The starting design is a helical minibinder of 90 residues that has no reliably defined position on its target, a DNA polymerase beta domain protein region from Bacillaceae. All structures and outcomes described here are computed predictions, and none has been tested by experiment.

Target sequence: MLTSALQQRIIDVLTTKLSPWVIYLFGSYAQGSERPDSDLDLAVAAERTLEPYTLFMTGQEIASLTGKEVDLVDLKAASTVFQVQIISTGQVIYCTNENRRLQYEATVLKMYARLNEERKAILDGIKERGSIYDT

Starting design: DDDDEEEIRRLLFLALKAIVAFIEDLNLSFSDDDDEDSEAAEELREEIEEEPASVLSLLERRLEAAPGDPELEAEYEKVKAAFEAFRARR

Computed backbone of the complex, before any changes:
Amino acid sequence: MLTSALQQRIIDVLTTKLSPWVIYLFGSYAQGSERPDSDLDLAVAAERTLEPYTLFMTGQEIASLTGKEVDLVDLKAASTVFQVQIISTGQVIYCTNENRRLQYEATVLKMYARLNEERKAILDGIKERGSIYDT
Amino acid sequence: DDDDEEEIRRLLFLALKAIVAFIEDLNLSFSDDDDEDSEAAEELREEIEEEPASVLSLLERRLEAAPGDPELEAEYEKVKAAFEAFRARR
């Protein structure tokens, strides 16, 4: 479990470097199942495009600060399924607008529902091929 | 404000109904063990088997934030039941 002081230092680095409107802590640290060698998993969303190099270097700064390996995720670049996992199992540690966050999370669920409509078409195709051959 | 909350609730409700319908279709699609399920179908099942816990956790968090919403509670229970049936097959 992160101390309040260490968590605030992490937030300060992220807000200074990336200007996010929301930060999630996820993975074992958010669930309270972390081990001493567990990665520190963080996800952010910002208004501007986050360059991969900036994201990597910011993660390295937090790694130096905490003594932990850091996985820093840009939510805009994450798959729909990964976004669902992050928002559902994570802890919000920084947010500038709660209504925006709730709307974002509902939108991710809508995106997940749309993905599943596409998956249904695949399943329907499998069923149709099986039915044709059985006859 | 109240308009924002109502729109968020509507989006959640629509998404939940679509997710329930999809899971129920999955349960029907994978009910026959000796079907000629292709490698693609099994890969799809494996991809989505872990997702129910994430969706249920998000819904539980939303229900805690919006107490006394029986329509959302009913949809949560439908999602939960559908996922439990899906996972019980393997």

Each mutant is made from, and compared with, the parent sequence, meaning the best design obtained up to that point. All replacements are in the binder.

## Mutant 1

Arg62 to Val changes the third helix, where the arginine has no assignable contacts because the starting design is not reliably placed. As a result, predicted affinity is gained, and the replacement is kept. The binder now takes a defined position, with Val62 against target Glu105. A compact side chain may let this helix approach more closely.

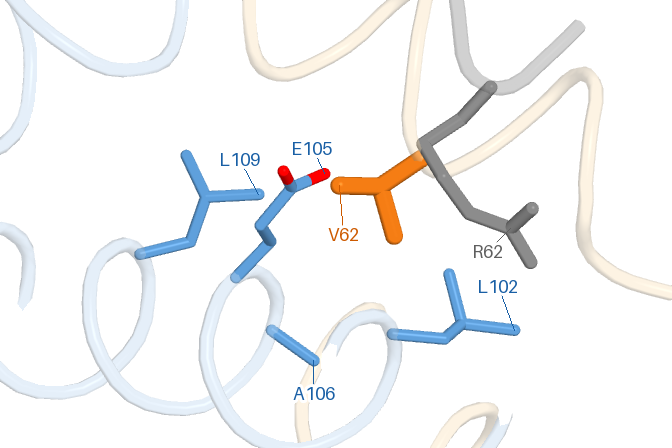
Arg62 to Val, with the old side chain in gray, the new one in orange, and target Leu102, Glu105, Ala106 and Leu109 in blue. Each close-up shows one of several predicted models, with close polar atoms joined by dashes; some don't hold up in repeat predictions, and the text doesn't count them.

## Mutant 2

Asp1 to Ser, Asp25 to Gln and Glu51 to Asp are evaluated together. Asp1 grazes target Asn99, and Asp25 pairs with target Lys120. Glu51 rests on target Val81 and Tyr112, hydrogen bonds to that tyrosine and forms a salt bridge with target Arg119. This mutant is predicted to bind far more weakly than the parent sequence. Its placement becomes uncertain, plausibly because neutralizing one acid and shortening another compromises both salt bridges.

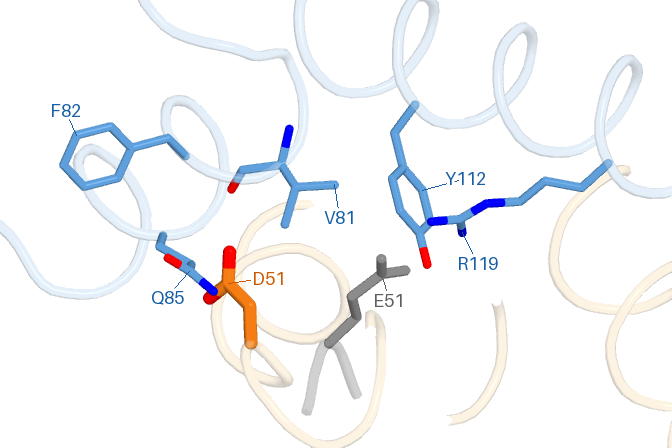
Glu51 to Asp, overlaid on the parent's pose, near target Val81, Tyr112 and Arg119.

## Mutant 3

Arg61 to Leu replaces a side chain that hydrogen bonds to the backbone of target Ile87 and Gly90 and pairs with target Glu105, while lying near the like charge of target Arg101. Engineered into the parent sequence, it greatly loosens modelled binding. No dependable pose remains, suggesting that these polar bonds, which leucine cannot make, anchor the third helix.

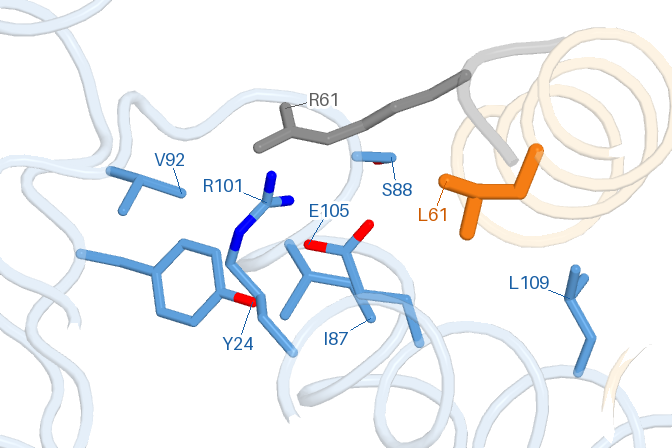
Arg61 to Leu, overlaid on the parent's pose, near target Ile87, Arg101 and Glu105.

## Mutant 4

Leu28 to Glu alters a first-helix residue with no persistent target contact. In predicted binding, the mutant is improved, and it becomes the parent sequence. Glu28 just reaches target Lys127, and binder Leu26 now packs against target Leu123. An acid probably suits this lysine-bearing edge better than leucine does.

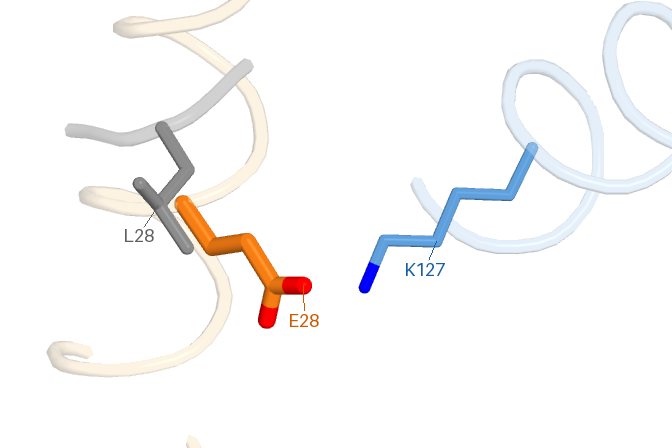
Leu28 to Glu beside target Lys127.

## Mutant 5

Glu7 to Leu and Ile19 to Phe both fall in the first helix, where Glu7 brushes target Gln103 and Ile19 lies against target Tyr112 and Ala113. With these replacements, the binder is expected to grip the target far worse. It loses its defined position. The phenyl ring may be too large for the space, although the lost acid could also matter.

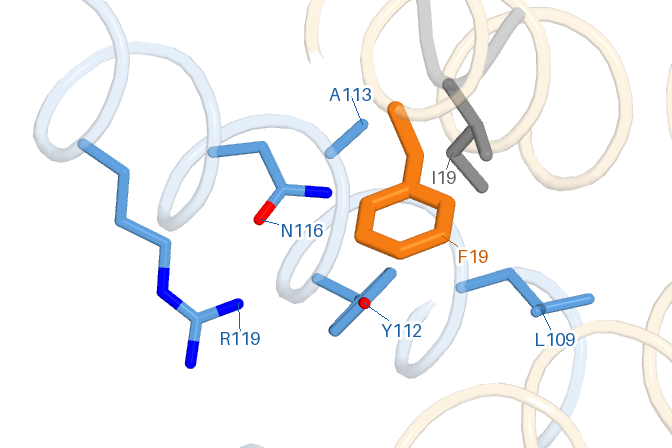
Ile19 to Phe, overlaid on the parent's pose, near target Tyr112, Ala113 and Asn116.

## Mutant 6

Asp25 to Ala is combined with Ser54 to Ala. The aspartate forms salt bridges with target Lys120 and Lys127, and the serine sits against target Gln85. Computed binding is down relative to the parent sequence. The alanines still meet target Lys120 and Gln85, and binder Ala18 and Ala21 gain packing, but binder Leu58 leaves target Val84. The new packing may not repay this loss and that of the salt bridges.

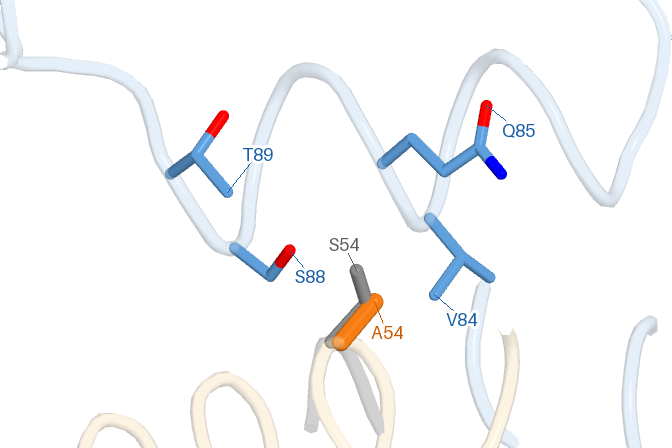
Ser54 to Ala near target Val84, Gln85 and Ser88.

## Mutant 7

Arg61 to Trp replaces the arginine bonded to target Ile87, Gly90 and Glu105, while Phe83 to Ser replaces a fourth-helix ring that skims target Tyr112. As a result, much predicted affinity is lost, and the binder cannot be placed reliably. Tryptophan, like leucine, presumably fails to reproduce the arginine's bonds, though removing the phenylalanine might also disturb the fold.

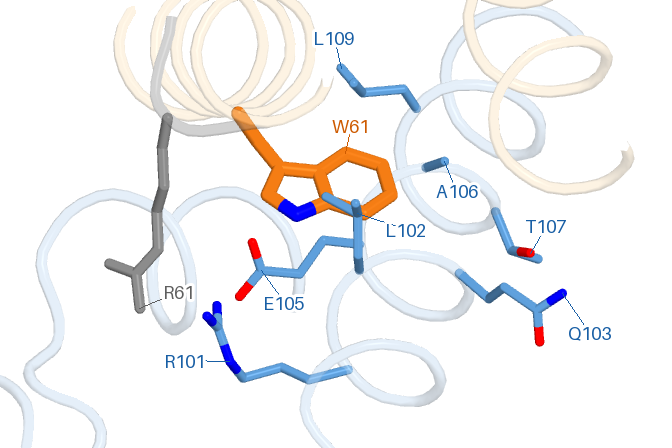
Arg61 to Trp, overlaid on the parent's pose, near target Arg101, Leu102 and Glu105.

## Mutant 8

Asp4 to Glu, Ala18 to Ser and Ser29 to His are evaluated together. Asp4 hydrogen bonds to target Gln103, Ala18 grazes target Ala113, and Ser29 lightly contacts target Leu123 and Lys127. This mutant is predicted to bind more weakly than the parent sequence. Glu4 only brushes target Asn99, Ser18 hydrogen bonds to target Glu117, and His29 rests on target Leu123. Binder Leu26 and Val62 lose their packing against target Leu123 and Glu105, which may outweigh the gains.

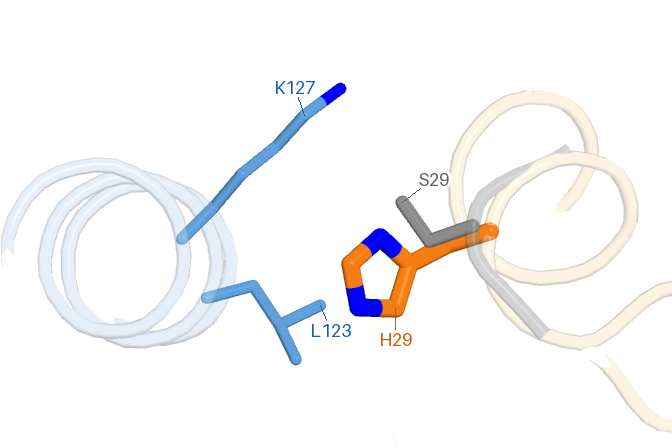
Ser29 to His beside target Leu123 and Lys127.

## Mutant 9

Asp4 to Glu is now paired with Arg10 to Glu. Asp4 bonds to target Gln103, whereas Arg10 has no lasting target partner. Introduced into the parent sequence, the pair tightens modelled binding and is carried forward. Glu4 merely grazes target Asn99 and Glu10 remains unengaged, so the contacts do not explain the gain.

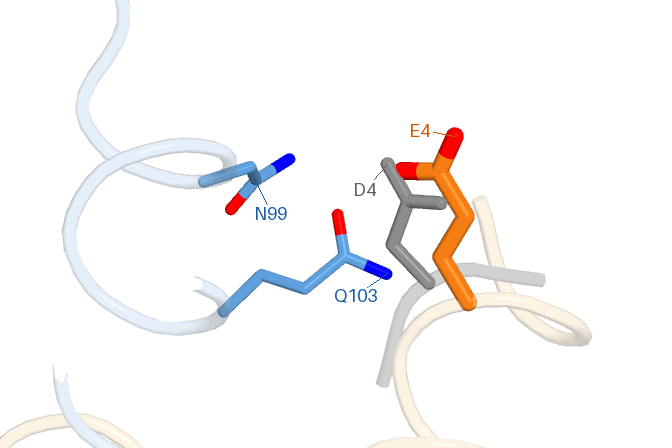
Asp4 to Glu near target Asn99 and Gln103.

## Mutant 10

Leu11 to Lys and Ala18 to Leu alter residues that respectively lie against target Lys110 and skim target Ala113. In predicted binding, the mutant is severely impaired. Lys11 hydrogen bonds to target Gln103 and Thr107 and meets target Ala106, while Leu18 contacts target Ala113 and Glu117. Binder Val62, however, loses target Leu102. Added charge and bulk on this face may keep the helices from seating together.

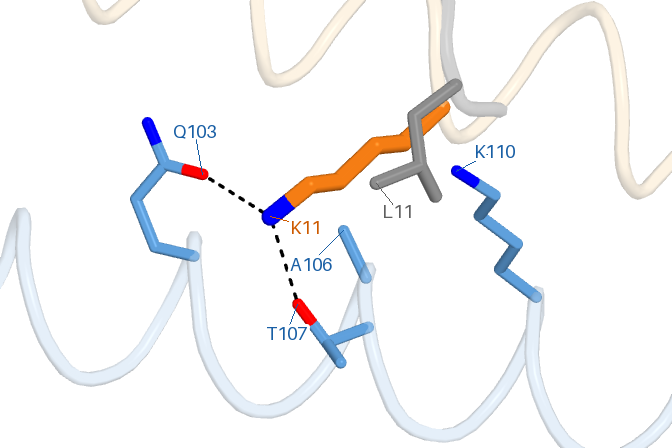
Leu11 to Lys among target Gln103, Ala106, Thr107 and Lys110.

## Mutant 11

This mutant carries Ile8 to Phe, Asp25 to Glu and Ala65 to Leu. Ile8 contacts target Leu102 and Gln103, Ala65 shares that leucine, and Asp25 bridges target Lys120 and Lys127. With these replacements, the expected grip is far worse. Phe8 and Leu65 both press on target Leu102, and Phe8 reaches target Ala106, which binder Leu12 loses. Glu25 pairs only with target Lys127 and approaches target Asp124. Crowding, charge repulsion or both could be responsible.

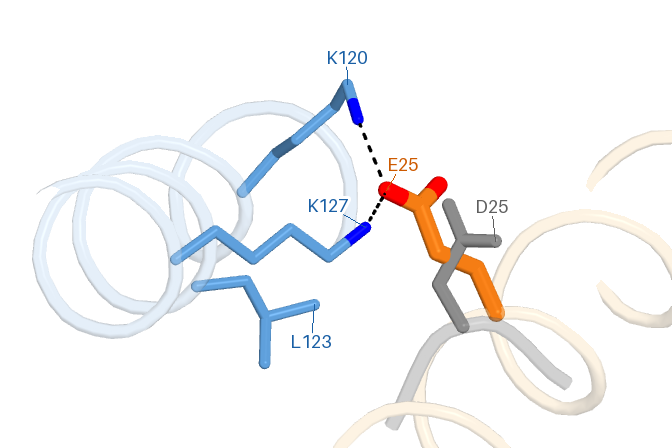
Asp25 to Glu near target Lys120, Leu123 and Lys127.

## Mutant 12

Ala21 to Gly removes a first-helix methyl group that makes no consistent target contact. Computed binding is down against the parent sequence. Gly21 is likewise unengaged, but binder Asp25 loses its salt bridge to target Lys127. Glycine may make this stretch of helix less stable.

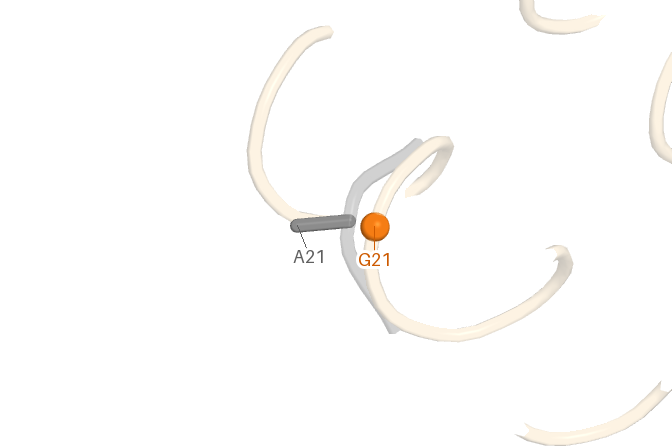
Ala21 to Gly, with no target residue close enough to be drawn.

## Mutant 13

Ile8 to Tyr, Ser54 to Asp and Ser57 to Pro are made together. Ile8 lies against target Leu102 and Gln103, Ser54 meets target Gln85, and Ser57 brushes target Ser88. The result is a large loss of predicted affinity, with no settled pose. Proline could disrupt the third helix, but its effect cannot be separated from those of the added ring and charge.

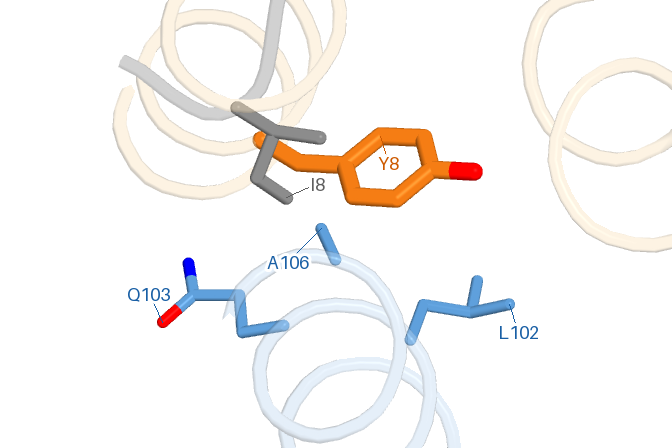
Ile8 to Tyr near target Leu102, Gln103 and Ala106.

## Mutant 14

Leu11 to Ala accompanies Asp25 to Ala and Ser54 to Ala. Leu11 rests on target Lys110, Asp25 pairs with target Lys120 and Lys127, and Ser54 contacts target Gln85. This mutant is predicted to bind more strongly than the parent sequence, and all three replacements are kept.

The binder shifts, and Ala11 nestles among target Ala106, Leu109 and Lys110. Ala25 meets target Lys120, Ala54 makes only glancing contacts, and binder Glu4 gains packing with target Asn99 and Leu102 and a hydrogen bond to target Gln103. Binder Ile8, Leu12 and Ile19 give up some packing. Since the other two replacements were unfavorable in mutant 6, a closer fit at position 11 is a plausible explanation, although the parent sequence has also changed since then.

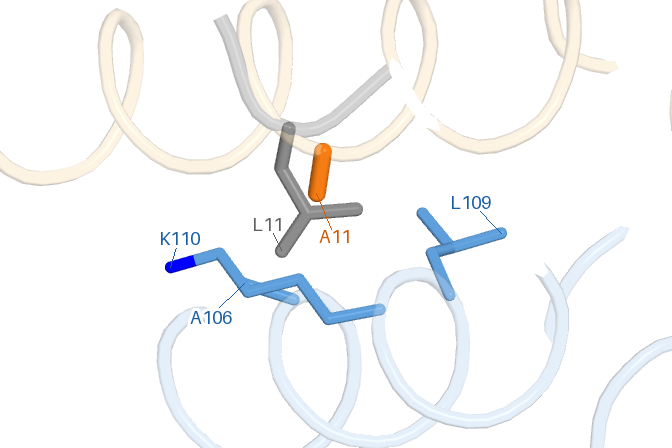
Leu11 to Ala, with the old binder overlaid on the new pose, near target Ala106, Leu109 and Lys110.

## Mutant 15

Val55 to Ala trims a third-helix residue that only grazes target Tyr112. Built into the parent sequence, it sharply loosens modelled binding. Ala55 still grazes the tyrosine and binder Ala54 gains packing with target Gln85, so the contacts do not account for the loss. Valine may instead support the binder's own core.

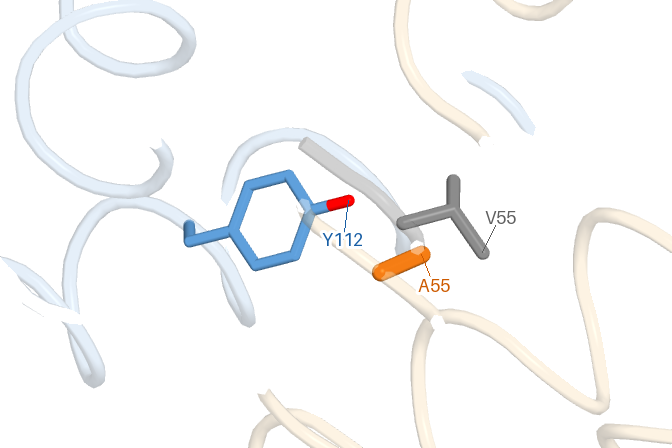
Val55 to Ala beside target Tyr112.

## Mutant 16

Ile19 to Leu, Ala21 to Gly and Leu44 to Met are combined. Ile19 contacts target Tyr112, Ala21 now meets target Lys120, and Leu44, in the second helix, lies against target Arg119, Ile122 and Leu123. In predicted binding, the mutant is improved, and it becomes the parent sequence.

Leu19 and Met44 keep the same partners, while Gly21 scarcely reaches the lysine. Binder Ala15 and Ala25 gain packing with target Leu109 and Leu123, but binder Phe22 leaves target Lys120 and binder Glu51 loses its hydrogen bond to target Tyr112. Glycine alone was unfavorable earlier, so the reshaped hydrophobic side chains may fit better, though neither is tested separately.

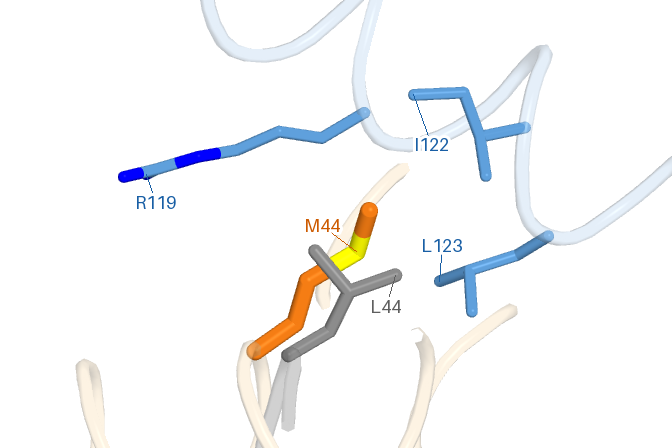
Leu44 to Met beside target Arg119, Ile122 and Leu123.

## Mutant 17

Ala25 to Val, Asp37 to Phe and Val55 to Tyr each add bulk. Ala25 rests on target Leu123, Asp37 has no stable target contact, and Val55 skims target Tyr112. With these replacements, the binder is expected to grip worse. Val25 contacts target Lys120 and Leu123, Phe37 contacts target Leu123 and Lys127, and Tyr55 stays marginal. Despite further packing gains, binder Ile8 and Glu60 lose target Leu102 and Thr89, perhaps because the larger residues alter how the binder sits.

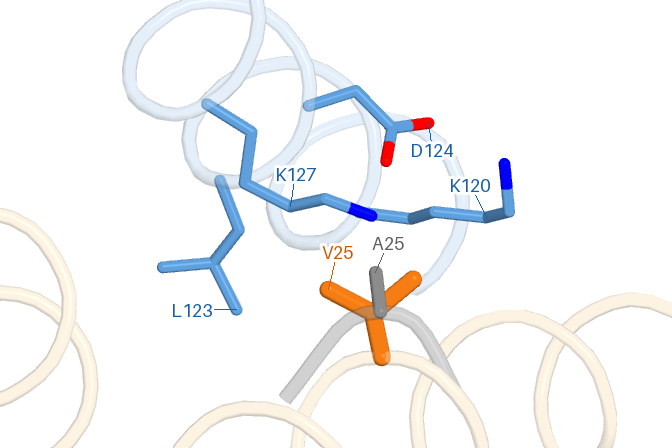
Ala25 to Val near target Lys120, Leu123, Asp124 and Lys127.

## Mutant 18

Leu59 to Ile changes a third-helix residue with no sustained target contact. Computed binding is down compared with the parent sequence. Isoleucine is equally remote, so the interface offers no explanation. Branching next to the backbone may suit this helix less well.

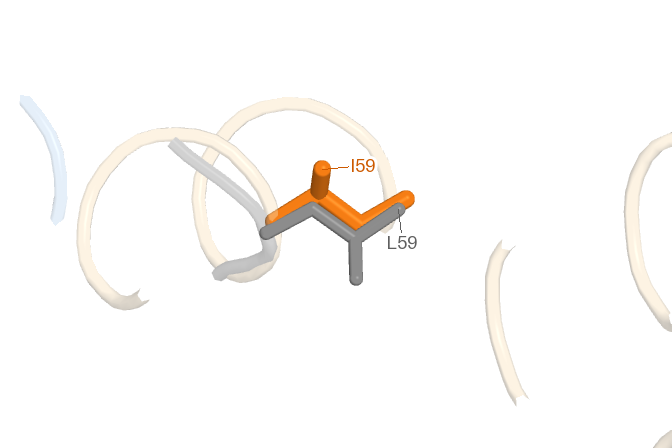
Leu59 to Ile, with no target residue near enough to be shown.

## Mutant 19

Leu26 to Ala and Val55 to Ala shorten residues that respectively lie against target Leu123 and brush target Tyr112. As a result, predicted affinity falls steeply. Ala26 hardly reaches the leucine, although Ala55 now packs against the tyrosine. Contacts rearrange elsewhere, with binder Leu58 moving from target Tyr112 to Ser88. Val55 to Ala was already very costly alone, so the contribution of position 26 is uncertain.

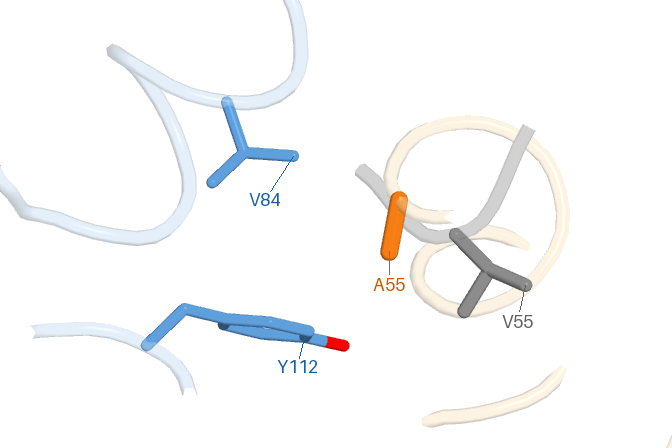
Val55 to Ala, with the old binder overlaid on the new pose, near target Val84 and Tyr112.

## The resulting design and the target's preferences

The best design overall is mutant 16, which has a confidently modelled interface and is predicted to bind far better than the starting design. It carries Asp4 to Glu, Arg10 to Glu, Leu11 to Ala, Ile19 to Leu, Ala21 to Gly, Asp25 to Ala, Leu28 to Glu, Leu44 to Met, Ser54 to Ala and Arg62 to Val.

Final design: DDDEEEEIREALFLALKALVGFIEALNESFSDDDDEDSEAAEEMREEIEEEPAAVLSLLERVLEAAPGDPELEAEYEKVKAAFEAFRARR

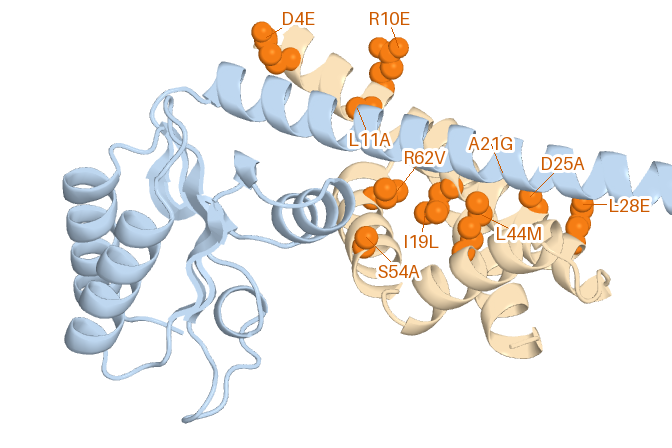
The final complex, with the target in pale blue, the binder in pale orange and side chains that differ from the start as orange spheres.

The predictions favor a first helix that lies closely along the target from Leu102 to Leu123. Small alanines at binder positions 11, 15 and 18 face target Ala106, Leu109 and Ala113, flanked by the binder's aliphatic Ile8, Leu12 and Leu19. Further along, binder Phe22, Ala25, Leu26 and Met44 form a hydrophobic cluster around target Leu123, while binder Leu58 joins Leu19 on target Tyr112.

Around this packing, they favor acids at binder positions 7, 28 and 47, opposite target Lys110, Lys127 and Arg119, and a hydrogen bond from binder Glu4 to target Gln103. The third helix does best with arginine at 61, bonded to target Glu105 and the Ile87 backbone, and with valine at 62. Binder Val55 and Leu59 are worth retaining despite little or no target contact.

The predictions disfavor hydrophobic replacements for binder Arg61 and shrinking Val55. Mutants with aromatic rings at binder positions 8 or 19, lysine at 11, larger residues at 18 or proline at 57 also fare poorly, though these warnings are less certain because each replacement came with others.